User: How can a small protein grip a surface that mixes exposed aromatic rings with charged side chains and open loop backbone? It has to cover the greasy parts without stranding the polar ones. My target is an SMI1/KNR4 family protein, and the minibinder has 66 residues.

Target: MPTSEDNLIDVIRASGLKVHAVHGNDPGPSVEAAWRAMAGFSVEPSATVPLKGDLGGVHDLWLHHARRAGVVGDDGLFLITAVVTGSWEVGWVWVRLTDTADVSRLVDDQGRIEFIARSASGDHICGVTAEEYDYWVVSLAL

Starting design: MNEEARKEFARRLIEEFADYSDEELEEALKEAYEAGGSDAFIKLFLIPLKKPDKKAFFEFLKEQLQ

In silico complex, binder last:
Amino acid sequence: MPTSEDNLIDVIRASGLKVHAVHGNDPGPSVEAAWRAMAGFSVEPSATVPLKGDLGGVHDLWLHHARRAGVVGDDGLFLITAVVTGSWEVGWVWVRLTDTADVSRLVDDQGRIEFIARSASGDHICGVTAEEYDYWVVSLAL
Amino acid sequence: MNEEARKEFARRLIEEFADYSDEELEEALKEAYEAGGSDAFIKLFLIPLKKPDKKAFFEFLKEQLQ
């Protein structure tokens, strides 16, 4: 029977990201803290893409904001979580960006793009979440 | 949504769910998510988590009133 960790890693690998390690004892802000920050009613998106539009540009749009915020480092390393059952208890997964990576593949069980990337330092996040009419690219200091 | 509307929305949610059990709240949040709304705060309490914690749900909504 697959574990929550196995399911999270499978989703992340299917997106083309290279998995380094699961980081369950990371001292920085937790997965829960990141989702709580993104859930704030005052949050504004850095960019939006219509839910029913062409999603082919989501990866590059997210990457632009993630690099500007320092979430994805020059070496392509960052931490990530996605929506699978138990992912908050698994914690952050260390990944490296690859030439084939496409974060629009990080979808939940409804087929909606849902993930948060965090900087190694823990001071910033950049994620994509489905809202009522649009996907939001959200960049926030923690 | 302006600040007053957000606060009013949060107050209405607190009132609406005040009498729900944890199980009733879980079902209500699942139905809202599956019906097409994909709000970040619903995700806090359902999709990546254990079953909804009613206390945590209300504490988050009260934080939004600050």

Advisor: It needs a matching shape, with partners for the polar groups it takes out of water. All structures here, and all verdicts on whether binding rises, falls or holds, are computed rather than measured. Each design is compared with the baseline, the best design so far.

User: What does L61K do to the starting design?

Advisor: Binder Leu61, in helix 4, rests against target Phe41. Computed binding goes down. The variant has no reliable pose, but a charged group is probably a poor replacement for hydrocarbon beside that ring.

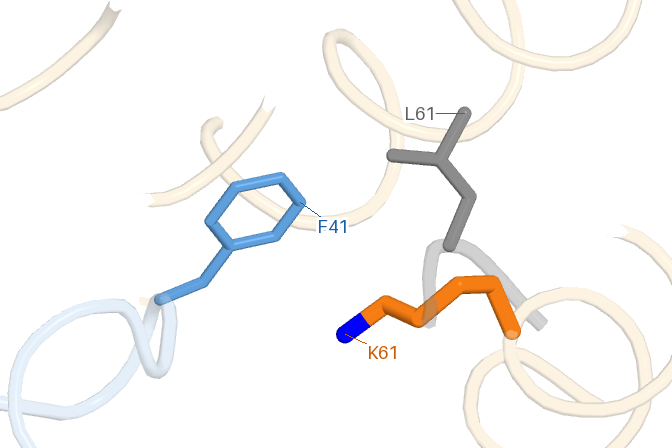
L61K overlaid on the baseline pose near target Phe41, with the old side chain gray, the new one orange and target residues blue. The close-ups each come from a single predicted structure, whose polar contacts are dashed; the text counts only contacts that most of the models share.

User: And F41Q in the binder?

Advisor: The binder's own Phe41, in helix 3, meets the target's Phe41. Glutamine lowers computed binding. Its placement is uncertain, though losing contact between the rings is a plausible cause.

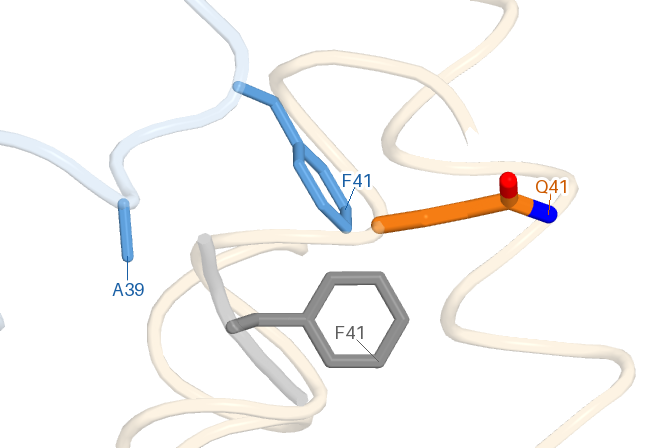
F41Q overlaid on the baseline pose, with target Ala39 and Phe41.

User: What about K50E?

Advisor: Binder Lys50 lies in a loop and has no consistent target contact. With the charge reversed, computed binding falls. No dependable structure explains this, although repulsion from nearby target Glu89 is possible.

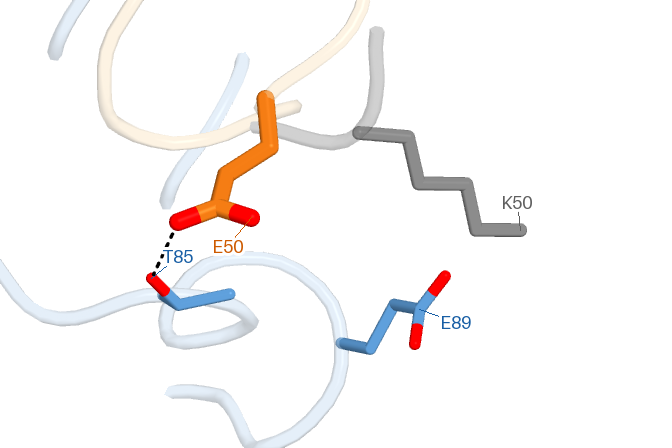
K50E with target Thr85 and Glu89.

User: How does K43Y fare?

Advisor: Binder Lys43, in helix 3, forms a salt bridge with target Glu114 and hydrogen bonds to Thr129 and the Ala130 backbone. Computed binding goes down. Tyrosine cannot be placed with confidence, but it presumably fails to replace an ammonium group that supplies both charge and hydrogen bond donors.

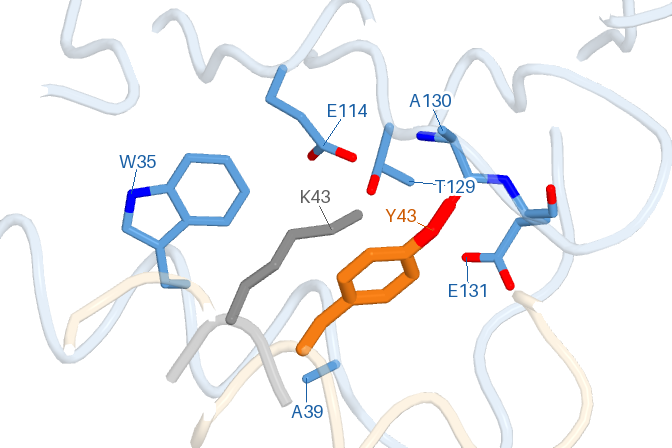
K43Y with target Glu114, Thr129 and Ala130.

User: What happens with R6E?

Advisor: From helix 1, binder Arg6 lies against target Phe41 and Ser42 and hydrogen bonds to the Phe41 backbone. The mutation reduces computed binding. The pose is unresolved, but glutamate reverses the charge and cannot donate a hydrogen bond, and either could matter.

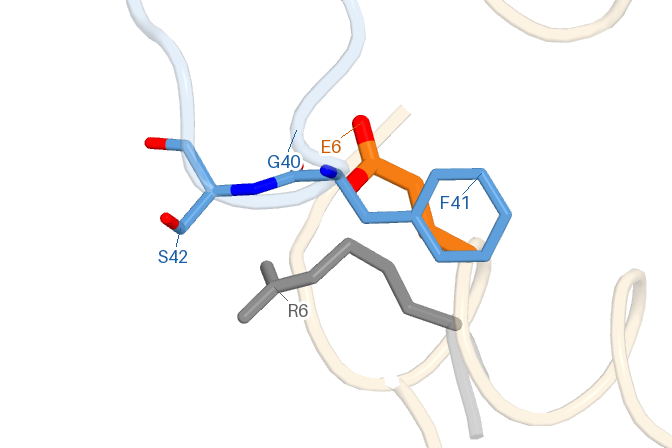
R6E overlaid on the baseline pose, with target Gly40, Phe41 and Ser42.

User: And I47M?

Advisor: Binder Ile47, in a loop, touches target Val83. Computed binding stays about level, so isoleucine remains. Methionine's contacts are uncertain, but another nonpolar side chain may serve equally well.

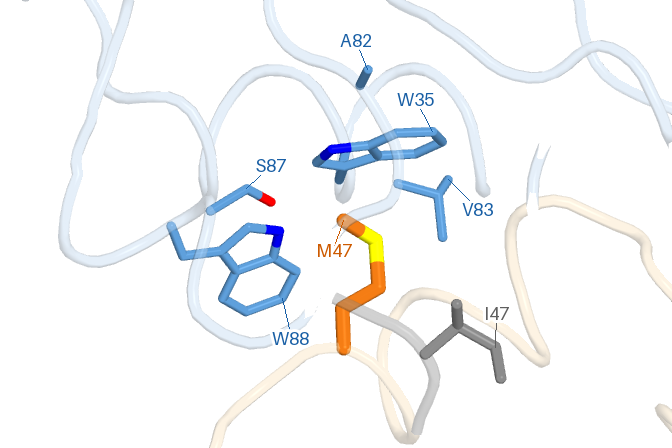
I47M with target Trp35, Val83 and Trp88.

User: What does Q64I do?

Advisor: Binder Gln64, in helix 4, both leans on target Phe41 and hydrogen bonds to its backbone. Computed binding drops. There is no trustworthy pose, but isoleucine's side chain cannot form that bond, which may be the cost.

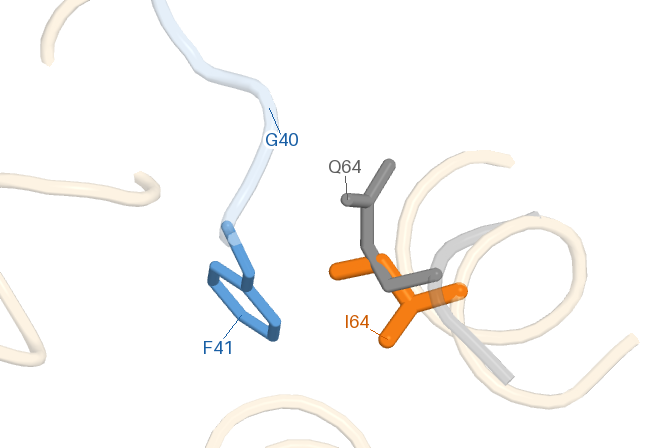
Q64I overlaid on the baseline pose, with target Gly40 and Phe41.

User: How about Y33A?

Advisor: Binder Tyr33, in helix 2, hydrogen bonds to target Asp108 and sits against Gln110. Alanine sends computed binding down. The new arrangement is unclear, though a methyl group is probably too short to reach either partner.

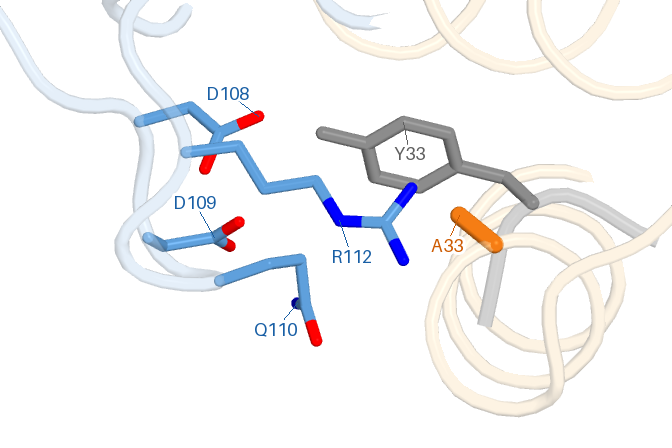
Y33A with target Asp108, Gln110 and Arg112.

User: And G37Y?

Advisor: Binder Gly37, in the loop after helix 2, only grazes target Arg112. Computed binding goes up sharply, and this design becomes the baseline. The tyrosine itself has no persistent target contact. Elsewhere, the binder's Met1 backbone gains a hydrogen bond to target Glu131, and binder Glu3 meets target Phe41 and Ser42. Binder Arg6 leaves target Ser42, and binder Pro48 leaves target Trp88. Replacing a flexible glycine may settle the loop, but direct contacts at this position do not explain the gain.

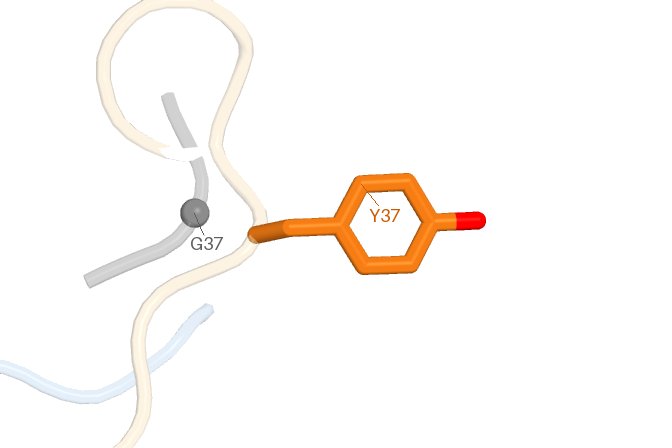
G37Y, with no target residue near enough to draw.

User: What does R6F do on that baseline?

Advisor: Binder Arg6 now hydrogen bonds to the backbone of target Phe41 and Val43, touches Phe41 and Trp136, and forms a salt bridge with Glu131. Computed binding falls steeply. No reliable pose emerges, but a phenyl ring offers neither charge nor hydrogen bonds, a likely reason.

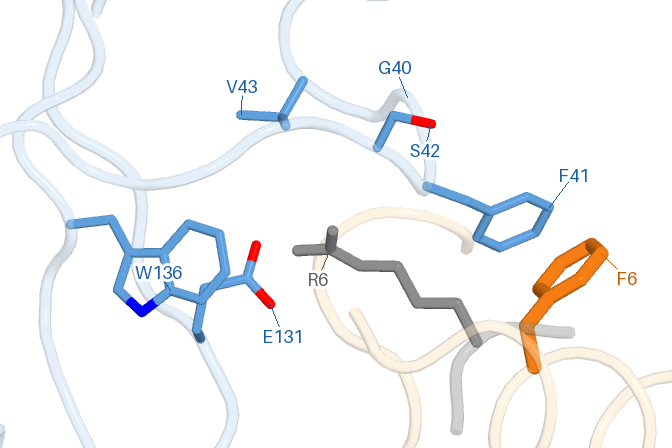
R6F with target Phe41, Val43, Glu131 and Trp136.

User: And R6K?

Advisor: This replaces the same arginine, with its backbone bonds, ring contacts and salt bridge. Computed binding is essentially unchanged, and arginine stays. Lysine retains the contact with target Phe41 and the bridge to Glu131, but not the backbone bonds. Binder Ser38 also parts from target Glu131, and binder Glu63 from target Arg36. Positive charge seems to matter more here than those hydrogen bonds.

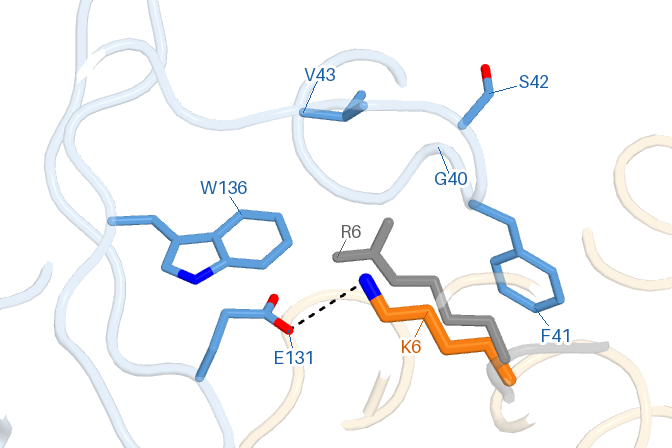
R6K with target Phe41, Val43, Glu131 and Trp136.

User: What about R6H?

Advisor: Again the starting point is the arginine linking the target's Phe41 loop with Glu131. Computed binding goes down a long way. Histidine still touches target Phe41 but makes no salt bridge, and the links from binder Met1 to target Glu131 and binder Glu63 to target Arg36 disappear. Histidine is short and mostly neutral, so the variants together suggest a need for a long, positive side chain.

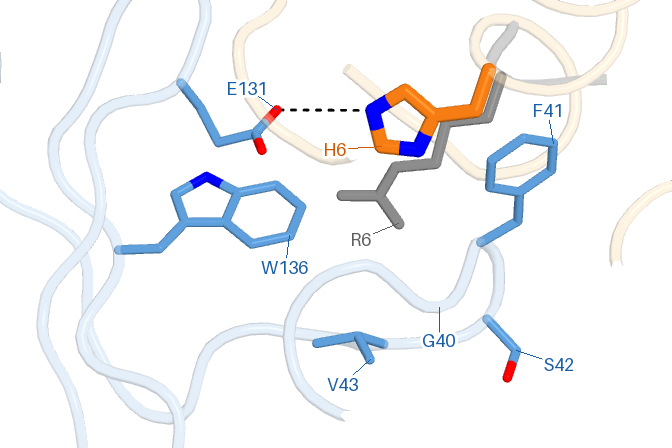
R6H with target Phe41, Val43, Glu131 and Trp136.

User: How does L49G fare?

Advisor: Binder Leu49, in the loop after helix 3, lies against target Trp88. Computed binding rises, making G37Y+L49G the baseline. Glycine merely brushes target Thr85, but neighboring binder Lys50 now meets target Trp88 and forms a salt bridge with Glu89. Binder Leu65 reaches target Phe41, while binder Ile47 loses target Val83. Glycine probably lets the loop bend so that the lysine can engage.

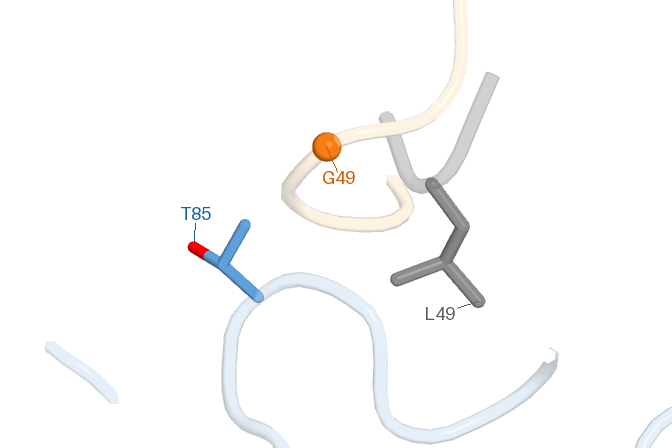
L49G near target Thr85, with the old binder overlaid on the new pose.

User: What happens with K7N?

Advisor: Binder Lys7, in helix 1, rests on target Phe41. There is a large drop in computed binding. Asparagine hardly reaches that residue, binder Glu3 loses target Phe41 and Ser42, and binder Met1 loses its bond to target Glu131, although the binder's Ala40 backbone gains one. Lysine's long hydrocarbon stem may help seat this end of the helix.

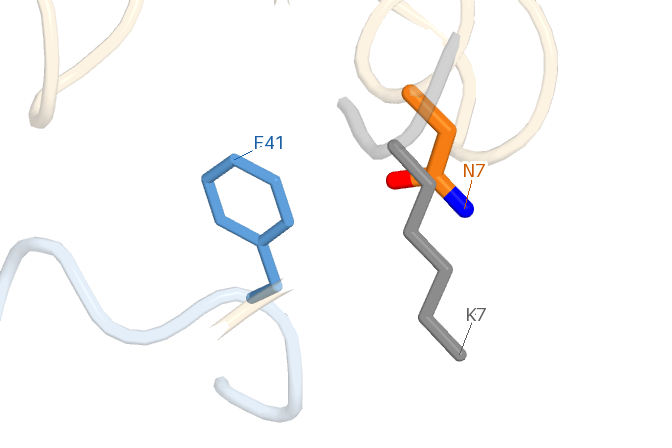
K7N with target Phe41.

User: And D39P?

Advisor: Binder Asp39, just before helix 3, touches target Glu131, putting like charges together. Computed binding goes up, and D39P joins the baseline. Proline makes only glancing contact with Glu131, while binder Ala40 settles against that glutamate with a backbone hydrogen bond, and binder Tyr37 reaches target Tyr133. In exchange, binder Ser38 loses target Ala130 and Glu131, and Ala40 loses target Ala39. Relief of repulsion is a likely cause, perhaps helped by a stiffer loop.

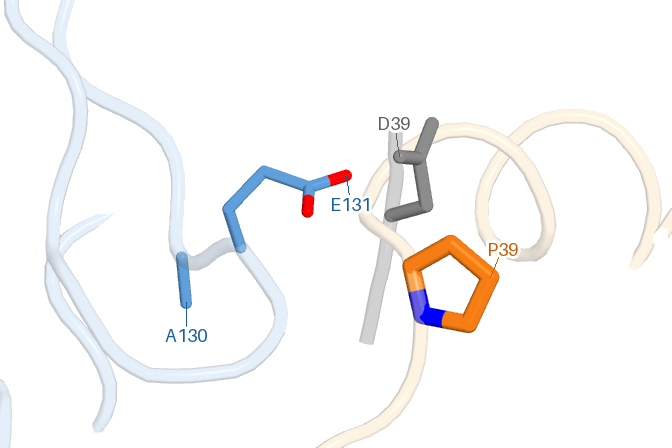
D39P with target Ala130 and Glu131.

User: What does E3K do?

Advisor: Binder Glu3, in helix 1, contacts target Phe41 and Ser42. Computed binding holds roughly steady, so the mutation is not kept. Lysine still touches Phe41 and hydrogen bonds to Ser42, while binder Tyr33 and Glu34 gain packing against target Asp108 and Gln110, respectively. The position appears to accept either charge.

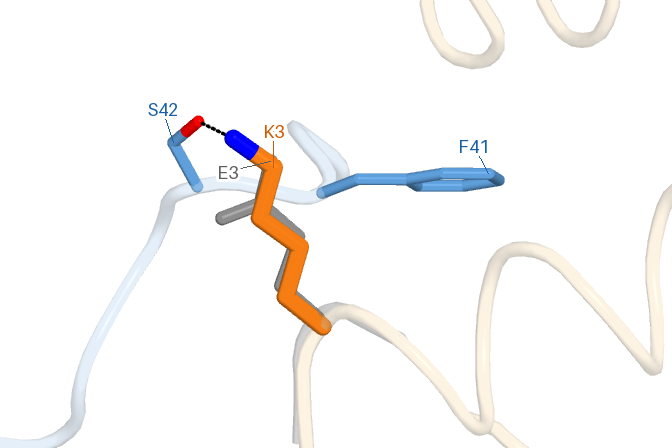
E3K with target Phe41 and Ser42.

User: How about E34P?

Advisor: Binder Glu34, in helix 2, lightly touches target Gln110 and Arg112. Computed binding declines. Proline still skims Gln110, and binder Tyr37 gains target Leu51, but binder Tyr33 loses its hydrogen bonds to target Asp108 and Arg112 and its contact with Gln110. Lacking a backbone NH, proline probably distorts the helix and displaces its neighbor.

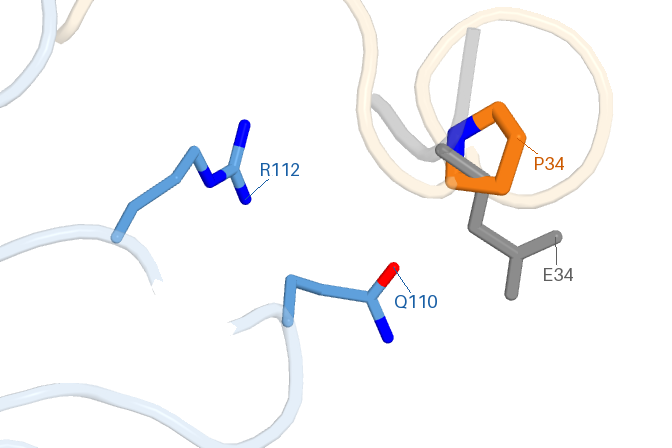
E34P with target Gln110 and Arg112.

User: Which design is best overall?

Advisor: It is G37Y+D39P+L49G, with computed binding far above the start and a confidently predicted interface.

Final design: MNEEARKEFARRLIEEFADYSDEELEEALKEAYEAGYSPAFIKLFLIPGKKPDKKAFFEFLKEQLQ

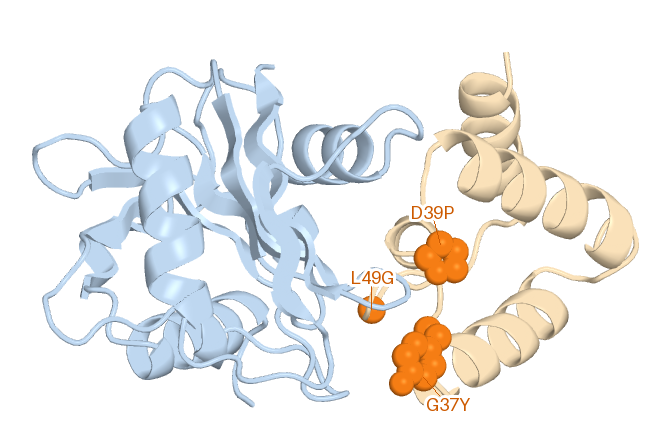
The whole final complex, with the target pale blue, the binder pale orange and side chains that differ from the start as orange spheres.

User: So what does this target want from a binder?

Advisor: The predictions favor surrounding target Phe41 with an aromatic ring at binder position 41, a nonpolar side chain at 61, a long one such as lysine at 7, and a hydrogen bonding amide at 64. They favor arginine or lysine at 6, lysine at 43 facing target Glu114, and tyrosine at 33 facing target Asp108.

In the binder's loops, they prefer tyrosine at 37, proline at 39 and glycine at 49, apparently in part for how these position other residues, such as Lys50 beside target Trp88 and Glu89. Position 3 tolerates lysine, and 47 tolerates methionine in the starting design.

They disfavor acidic side chains at 6, 39 and 50, neutral rings in place of the positive charges at 6 and 43, polar replacements at 41 and 61, and proline in the helix beside binder Tyr33.